# Side-chain swaps in a minibinder against curlin

The target is curlin from Enterobacteriaceae: MRGYVLAALLTFTPMGVHAHSNSNEHPDLSSLSAEDYALPDKLNLPRNATNAWIKQNGDGLRADIDQYHTGRNTNAIIQQQGGGHTAEITQLYGNNDLAIISQAGWGNDAEIIQRGSGNAAAISQDGYSNYAKIVQVGNNLAGIKVSQTGVGKTITVKVTHGYTR

The starting design is a 69-residue minibinder: MSSENATLVIDASDLDLDEIVEKFVDQVREQFGEENVEVSVRVEGDEAEIIVIFKKTGEMLRFEITFKQ

Structure prediction before any mutation:
Amino acid sequence: MRGYVLAALLTFTPMGVHAHSNSNEHPDLSSLSAEDYALPDKLNLPRNATNAWIKQNGDGLRADIDQYHTGRNTNAIIQQQGGGHTAEITQLYGNNDLAIISQAGWGNDAEIIQRGSGNAAAISQDGYSNYAKIVQVGNNLAGIKVSQTGVGKTITVKVTHGYTR
Amino acid sequence: MSSENATLVIDASDLDLDEIVEKFVDQVREQFGEENVEVSVRVEGDEAEIIVIFKKTGEMLRFEITFKQ
């Protein structure tokens, strides 16, 4: 079942402080829950920095964070429970990026790649042998969260700016 | 600045690609307001393309989803 609807574009603003919107518009795009966005503060991660935080509870867990030419308020967070999980976060050329991987169960594989600034992504897996990948290329893209609780499922999501014209 | 912490969530736990896409598009319209966005969907095999255009700003987001069971 396919539907086609053509419409308008997303806004974005780098946030140093909450600012009152002069348009009073509510549909600014955010993908992650308030809890997800609050996680860096709950972990006391410095705001004017690039941060990597990993917590692993279990056996056969692998977590890799690769941050290249990243700046302020850029956070990569991996939390793993259970066994046999692999998580990888890659953040390239940007500020104000947030990537969160949370894994429970057994044998899950998650990857987040972000290139650019102001992007947010989260993967939550609580299942067996699932694979999830999020790729964001651009600035101030809509945040996206992938949640899996199944067995042997594969999902890849790539988010970019749409073409003009 | 006026970022709300709304979540665009893909729950792939029990659904096939058509169902994932349908629920994702419903969520986009609910979270961003049906009057504020236009959504275009193309599904072929195990791949989907979703284009979201925000009417006020003219900005576009392109989502490419591949799903396999």

The site centres on two target strands, G143–Q148 and K153–H161, with their adjoining loops and a separate segment around S31 and L32. The binder's first strand forms backbone hydrogen bonds with target K145 and S147, while its fourth runs along target T154–G162. All structures and binding effects here come from computer modelling, not from experiment. Each mutant is built on, and compared with, the best design so far, called the working design.

## The fourth strand and its surroundings

The mutant combining V37M, E38Y and Q69Y ranks far worse than the starting design. Binder V37 and E38, on the second strand, have no lasting contact with the target, whereas the terminal Q69 rests against target K153. The mutant cannot be placed reliably on the target, so the contacts leave the cause open.

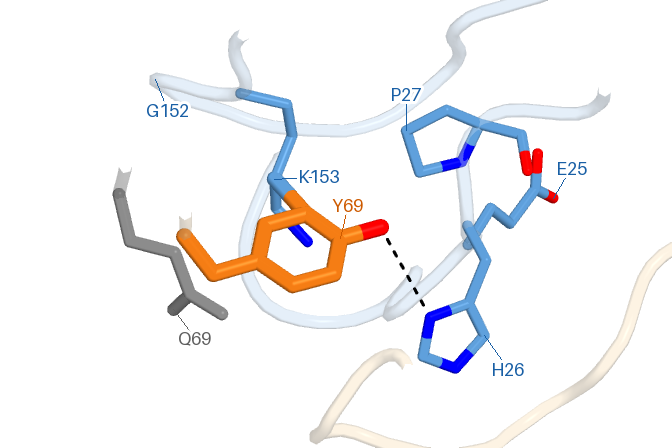
Q69Y near target E25, H26, P27, G152 and K153, with the old side chain gray, the new one orange and target residues blue. In every panel, a dashed line is a polar contact in that particular model; the discussion ignores those that don't recur across predictions.

With F54M, L61Y and E64D, computed binding falls sharply, and no dependable complex emerges. Binder F54 lies outside the interface, but L61 leans on target L141 and A142, and E64 pairs with target K158 through the backbone while also touching it. A bulkier tyrosine might crowd the former site, or a shorter aspartate might reach the lysine less well.

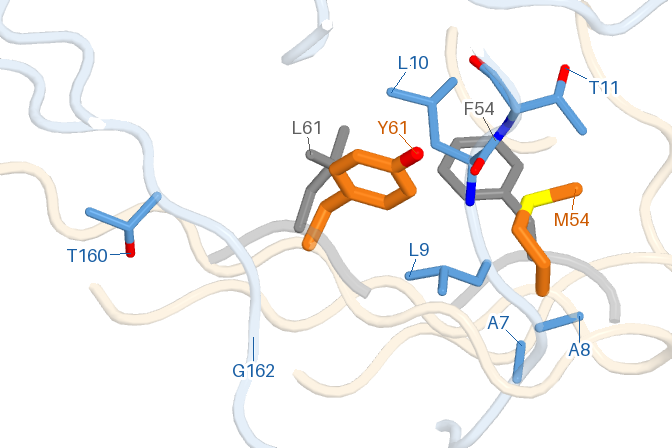
L61Y and F54M overlaid on the earlier pose, with target A7–T11, T160 and G162.

A6E, T57E and F67Y together score far below the starting design, leaving the binding mode uncertain. Binder A6 only grazes target S30 and S31, and T57 makes no stable contact. F67 lies against target I155, where an added hydroxyl could be awkward, though either new charge could also be responsible.

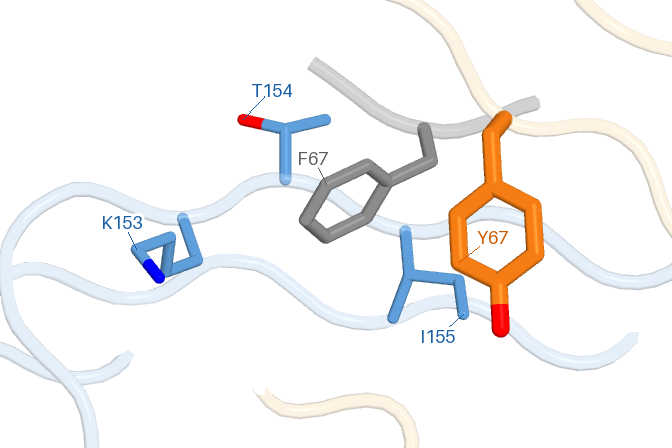
F67Y overlaid on the earlier pose, beside target K153, T154 and I155.

## The paired strands

The mutant carrying L8I, R62K and T66L is predicted to bind better. Binder I8 keeps the leucine's backbone pairing with target K145 and adds pairing with G143, while K62 and L66 retain their backbone bonds to target T160 and T156. As the binder repositions, its E4 reaches target N140, T7 hydrogen-bonds to Y37 and A12 meets I155. It gives up the bond from T7 to the S31 backbone, the side-chain contact of E64 with K158, and that of Q69 with K153. Isoleucine branches at its β-carbon and favors strands, which may help extend the pairing, but the swaps are not tested separately. All three are carried into the working design.

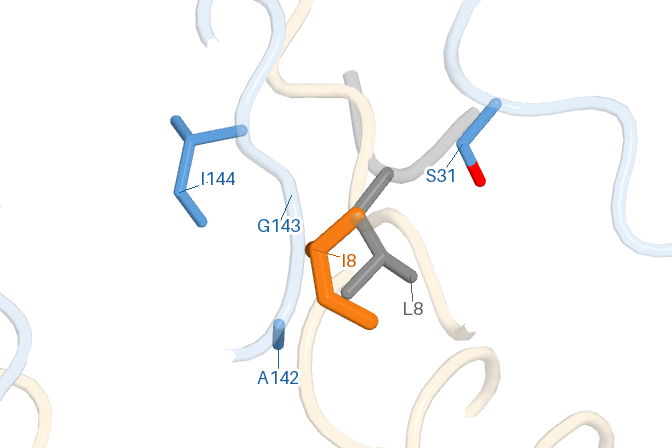
L8I beside target S31, A142, G143 and I144.

N5T, I8N and Q31R rank worse. Binder position 5 stays out of contact, and R31 turns a glancing approach into a hydrogen bond with target S31. N8, however, loses the pairing with G143 and K145, and binder A6 also parts from G143, while binder I20 and F24 settle against target L29. Asparagine is polar and a poor strand former, so it plausibly loosens this edge.

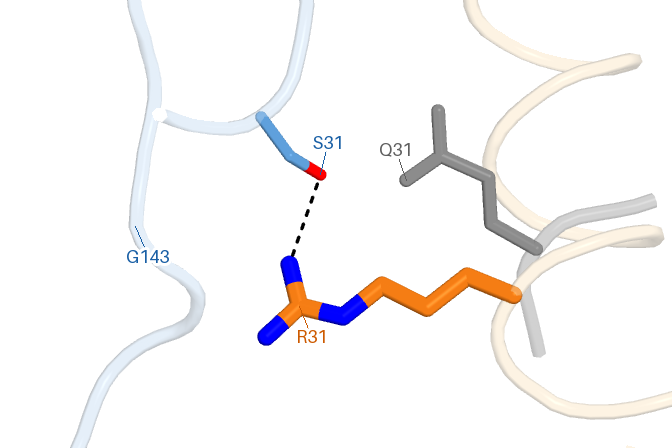
Q31R near target S31 and G143, with the old binder overlaid on the new pose.

A6P, Q27L and L61Y are predicted to be strongly deleterious, and yield no trustworthy complex. In the working design, binder Q27 is clear of the target and L61 only brushes it, but A6 pairs with target G143. Proline lacks an amide hydrogen and restricts the backbone, making it a likely culprit, although L61Y has already appeared in a poorly ranked mutant.

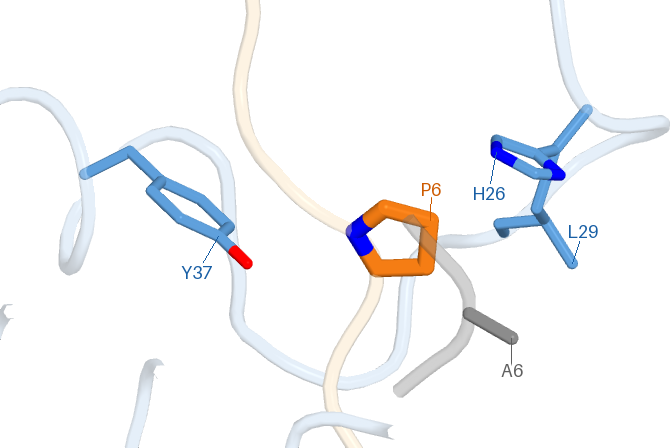
A6P overlaid on the earlier pose, with target H26, L29 and Y37.

Computed binding drops steeply with E4T, I10W and E64R, for which no pose is well supported. Binder E4 had touched target N140, and E64 had paired with K158. Binder I10 had bonded to the K145 and S147 backbone while fitting against V146, I155 and V157, a hydrophobic niche that may be too tight for tryptophan.

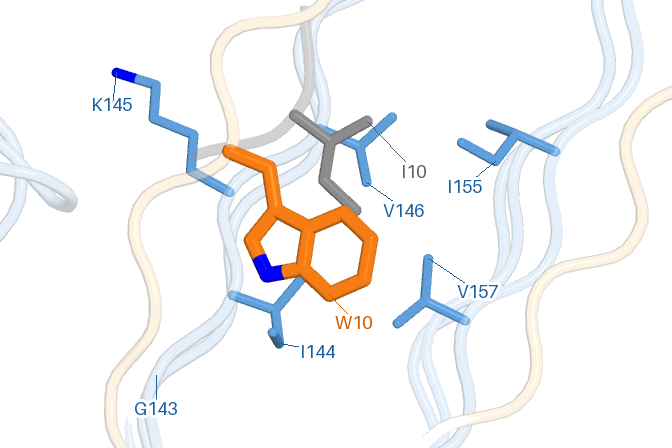
I10W overlaid on the earlier pose, among target G143–V146, I155 and V157.

The combination of E49Q, E59L and E64R also ranks far worse and cannot be positioned with confidence. Binder E49 has no persistent contact, and E59 merely skims target H161. Every swap removes a negative charge, and R64 would put a positive one opposite target K158, so unfavorable electrostatics is a reasonable inference.

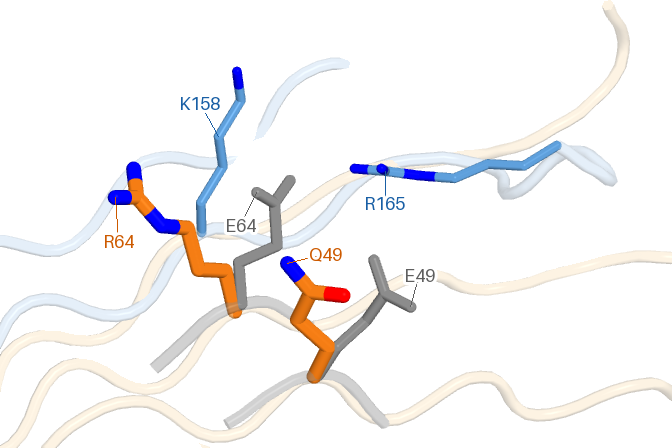
E64R and E49Q overlaid on the earlier pose, with target K158 and R165.

E4Q, I10V and E64K score far below the working design, again without a reliable complex. The binder residue facing target N140 loses its charge, valine may underfill the niche at V146, I155 and V157, and lysine could repel K158. Charge alone may not explain position 64, since the mutant with aspartate there also fares badly.

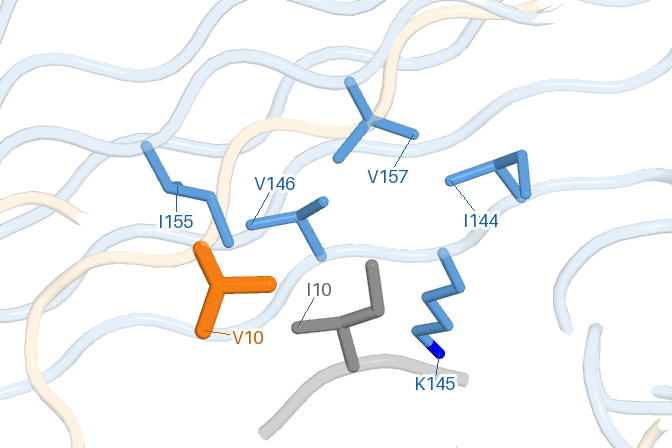
I10V overlaid on the earlier pose, among target I144, K145, V146, I155 and V157.

## The loop near target T149 and the binder's tail

Computed binding goes up with S2D, S13G and D14N. Binder position 2 remains free of the target. G13 keeps the backbone bond to target K153 but surrenders the serine's hydrogen bonds and contact with T149, while N14 lightly brushes both target residues. The binder moves, and its E4 leaves N140. These contacts do not explain the gain, though glycine's flexibility might let the loop settle more comfortably. The three swaps join the working design.

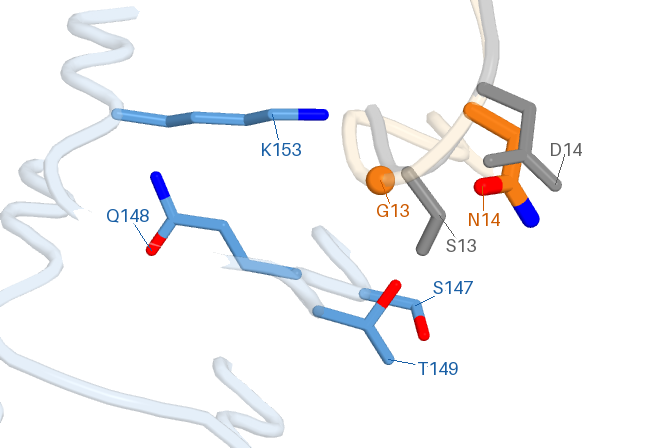
S13G and D14N beside target S147, Q148, T149 and K153.

F24L, E34K and F67H are predicted to be neutral as a set, and are not kept. In the binder's helix, L24 no longer reaches target I144, and loop position 34 stays out of contact. H67 exchanges the phenylalanine's contact with I155 for a hydrogen bond to the T154 backbone. Binder G13 and G58 gain bonds to target S147 and T164, while F63 loses A142, so polar gains may offset hydrophobic losses.

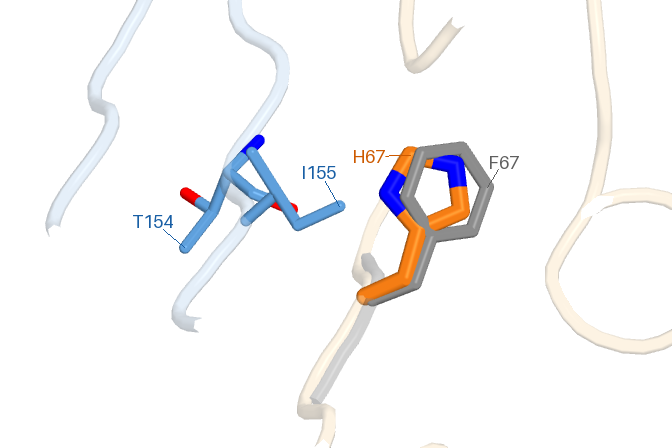
F67H beside target T154 and I155.

When F67H comes with D16T and D18E, the mutant ranks far worse. H67 makes the same exchange, and binder positions 16 and 18 form no stable contact before or after. The binder nevertheless shifts, and its I10 loses target V146. Since H67 is tolerated in the previous mutant, the other swaps may act indirectly, perhaps through the shape of the loop and helix.

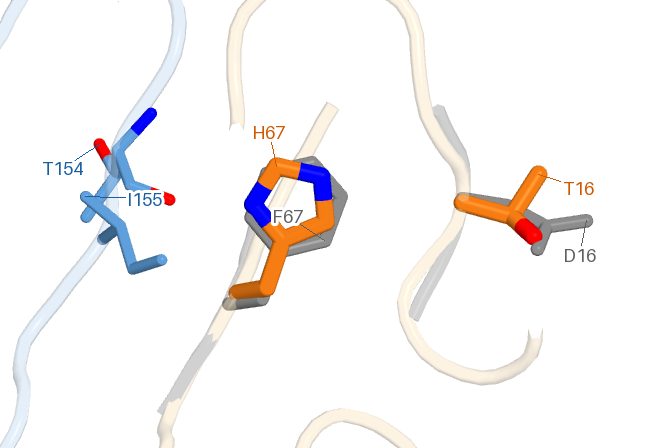
F67H and D16T with target T154 and I155, the old binder overlaid on the new pose.

## The hydrophobic face and its borders

M60I, L61V and F67Y are predicted to bind far worse. Binder I60 still pairs with target G162 but lies against Y163 instead of T164. V61 is as marginal a contact as the leucine was, and Y67 still meets I155. The binder's placement changes, but these modest differences do not account for so large a loss.

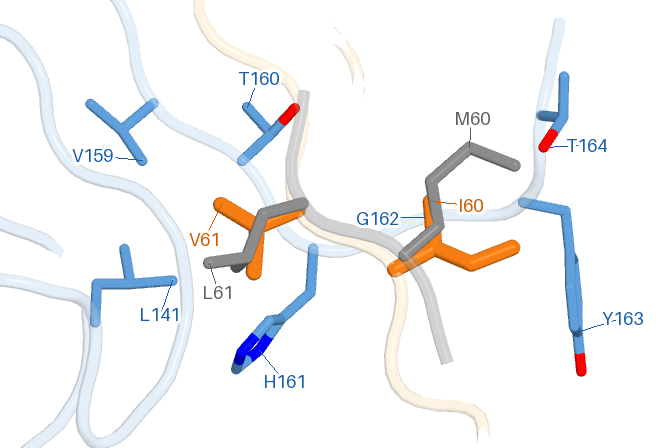
M60I and L61V near target L141 and V159–T164.

With I8S, N14Q and L66V, the design scores far lower. Binder V66 preserves the backbone bond to target T156, and Q14 loses only faint contacts. S8 loses both the pairing with G143 and K145 and the contact with I144. Binder A6 and I10 also lose backbone bonds, while I20, F24 and I65 meet target L29. As with asparagine, a polar residue at position 8 appears to release the first strand.

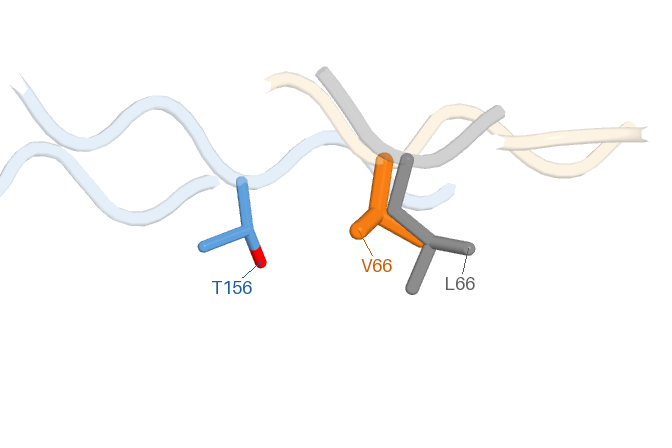
L66V beside target T156, with the old binder overlaid on the new pose.

The mutant with I8K, V9I and F63Y ranks worse. Neither K8 nor I9 holds a contact, and binder Y63 keeps target I144 and V159 but loses A142. Once more, binder A6 separates from G143 and I10 from K145, as the helix moves onto L29. This recurring pattern suggests that position 8 needs a hydrophobic side chain, although each test includes other swaps.

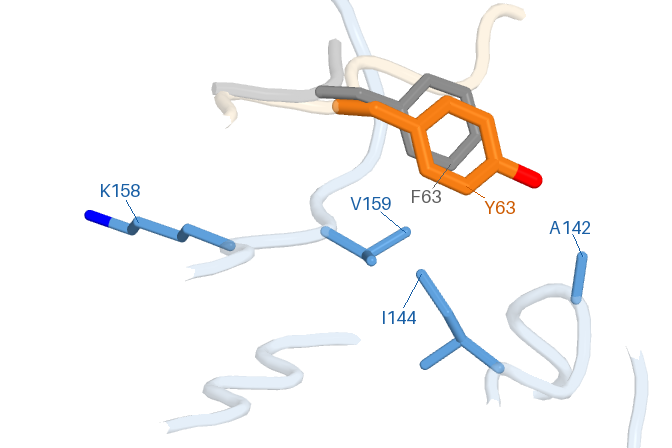
F63Y among target A142, I144, K158 and V159.

I10W, G13S and I65N send computed binding far down, and no credible pose is found. Position 13, bonded to target K153, regains its original serine. Binder I10 had rested against V146 and V157, and I65 against I155 and V157. Excess bulk at one position and a buried amide at the other could both disturb this shared hydrophobic patch.

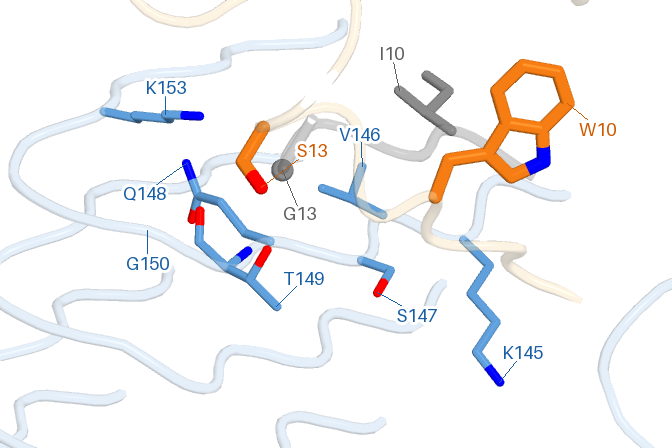
I10W and G13S overlaid on the earlier pose, with target K145–G150 and K153.

G13E, M60L and Q69D rank far below the working design. Binder E13 touches and hydrogen-bonds to target T149 but loses the backbone bond to K153. L60 trades T164 for Y163, and D69 remains peripheral. Binder I53 and G58 gain T164, whereas T7 loses G143 and A12 loses I155. Glutamate may pull the loop out of position, but its effect is not isolated.

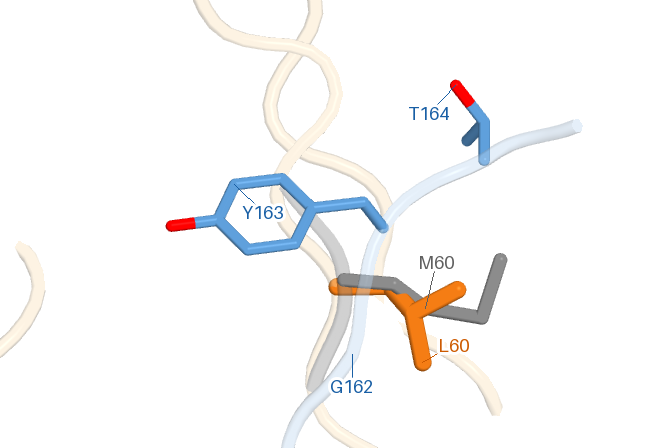
M60L beside target G162, Y163 and T164.

## What the site asks of a binder

The best design carries S2D, L8I, S13G, D14N, R62K and T66L, and ranks far better than the start, with a confidently modelled interface: MDSENATIVIDAGNLDLDEIVEKFVDQVREQFGEENVEVSVRVEGDEAEIIVIFKKTGEMLKFEILFKQ

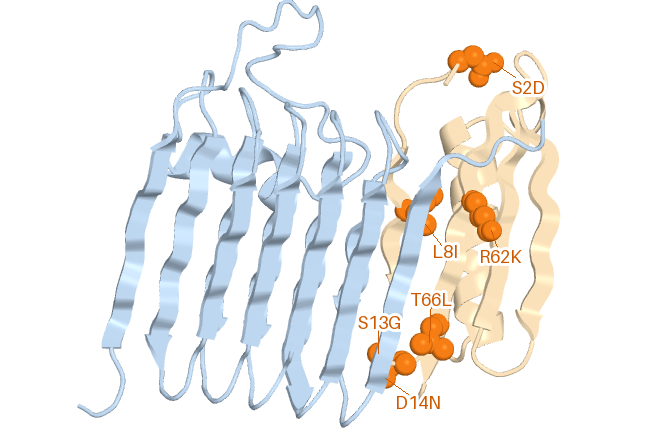
The final complex, with the target pale blue, the binder pale orange and side chains that differ from the start as orange spheres.

The predictions favor a binder that pairs with both target strands. Binder A6, I8, I10 and A12 follow target G143, K145 and S147, while M60, K62, E64, L66 and K68 follow G162, T160, K158, T156 and T154. Between these edges, they favor hydrophobic side chains: I8 against target I144, I10 against V146 and V157, F63 against A142, I144 and V159, and I65 against I155 and V157. Phenylalanine at binder position 67 covers I155, though histidine is tolerated in one setting. Glycine at 13, methionine at 60 and glutamate opposite K158 complete the preferred arrangement.

Because swaps come in groups, the cautions are provisional. The predictions disfavor polar or charged residues at binder position 8, a polar one at 65, resizing I10, proline at 6, tyrosine at 61 or 67, and positive charge at 64. New side-chain hydrogen bonds do not appear to compensate for lost backbone pairing.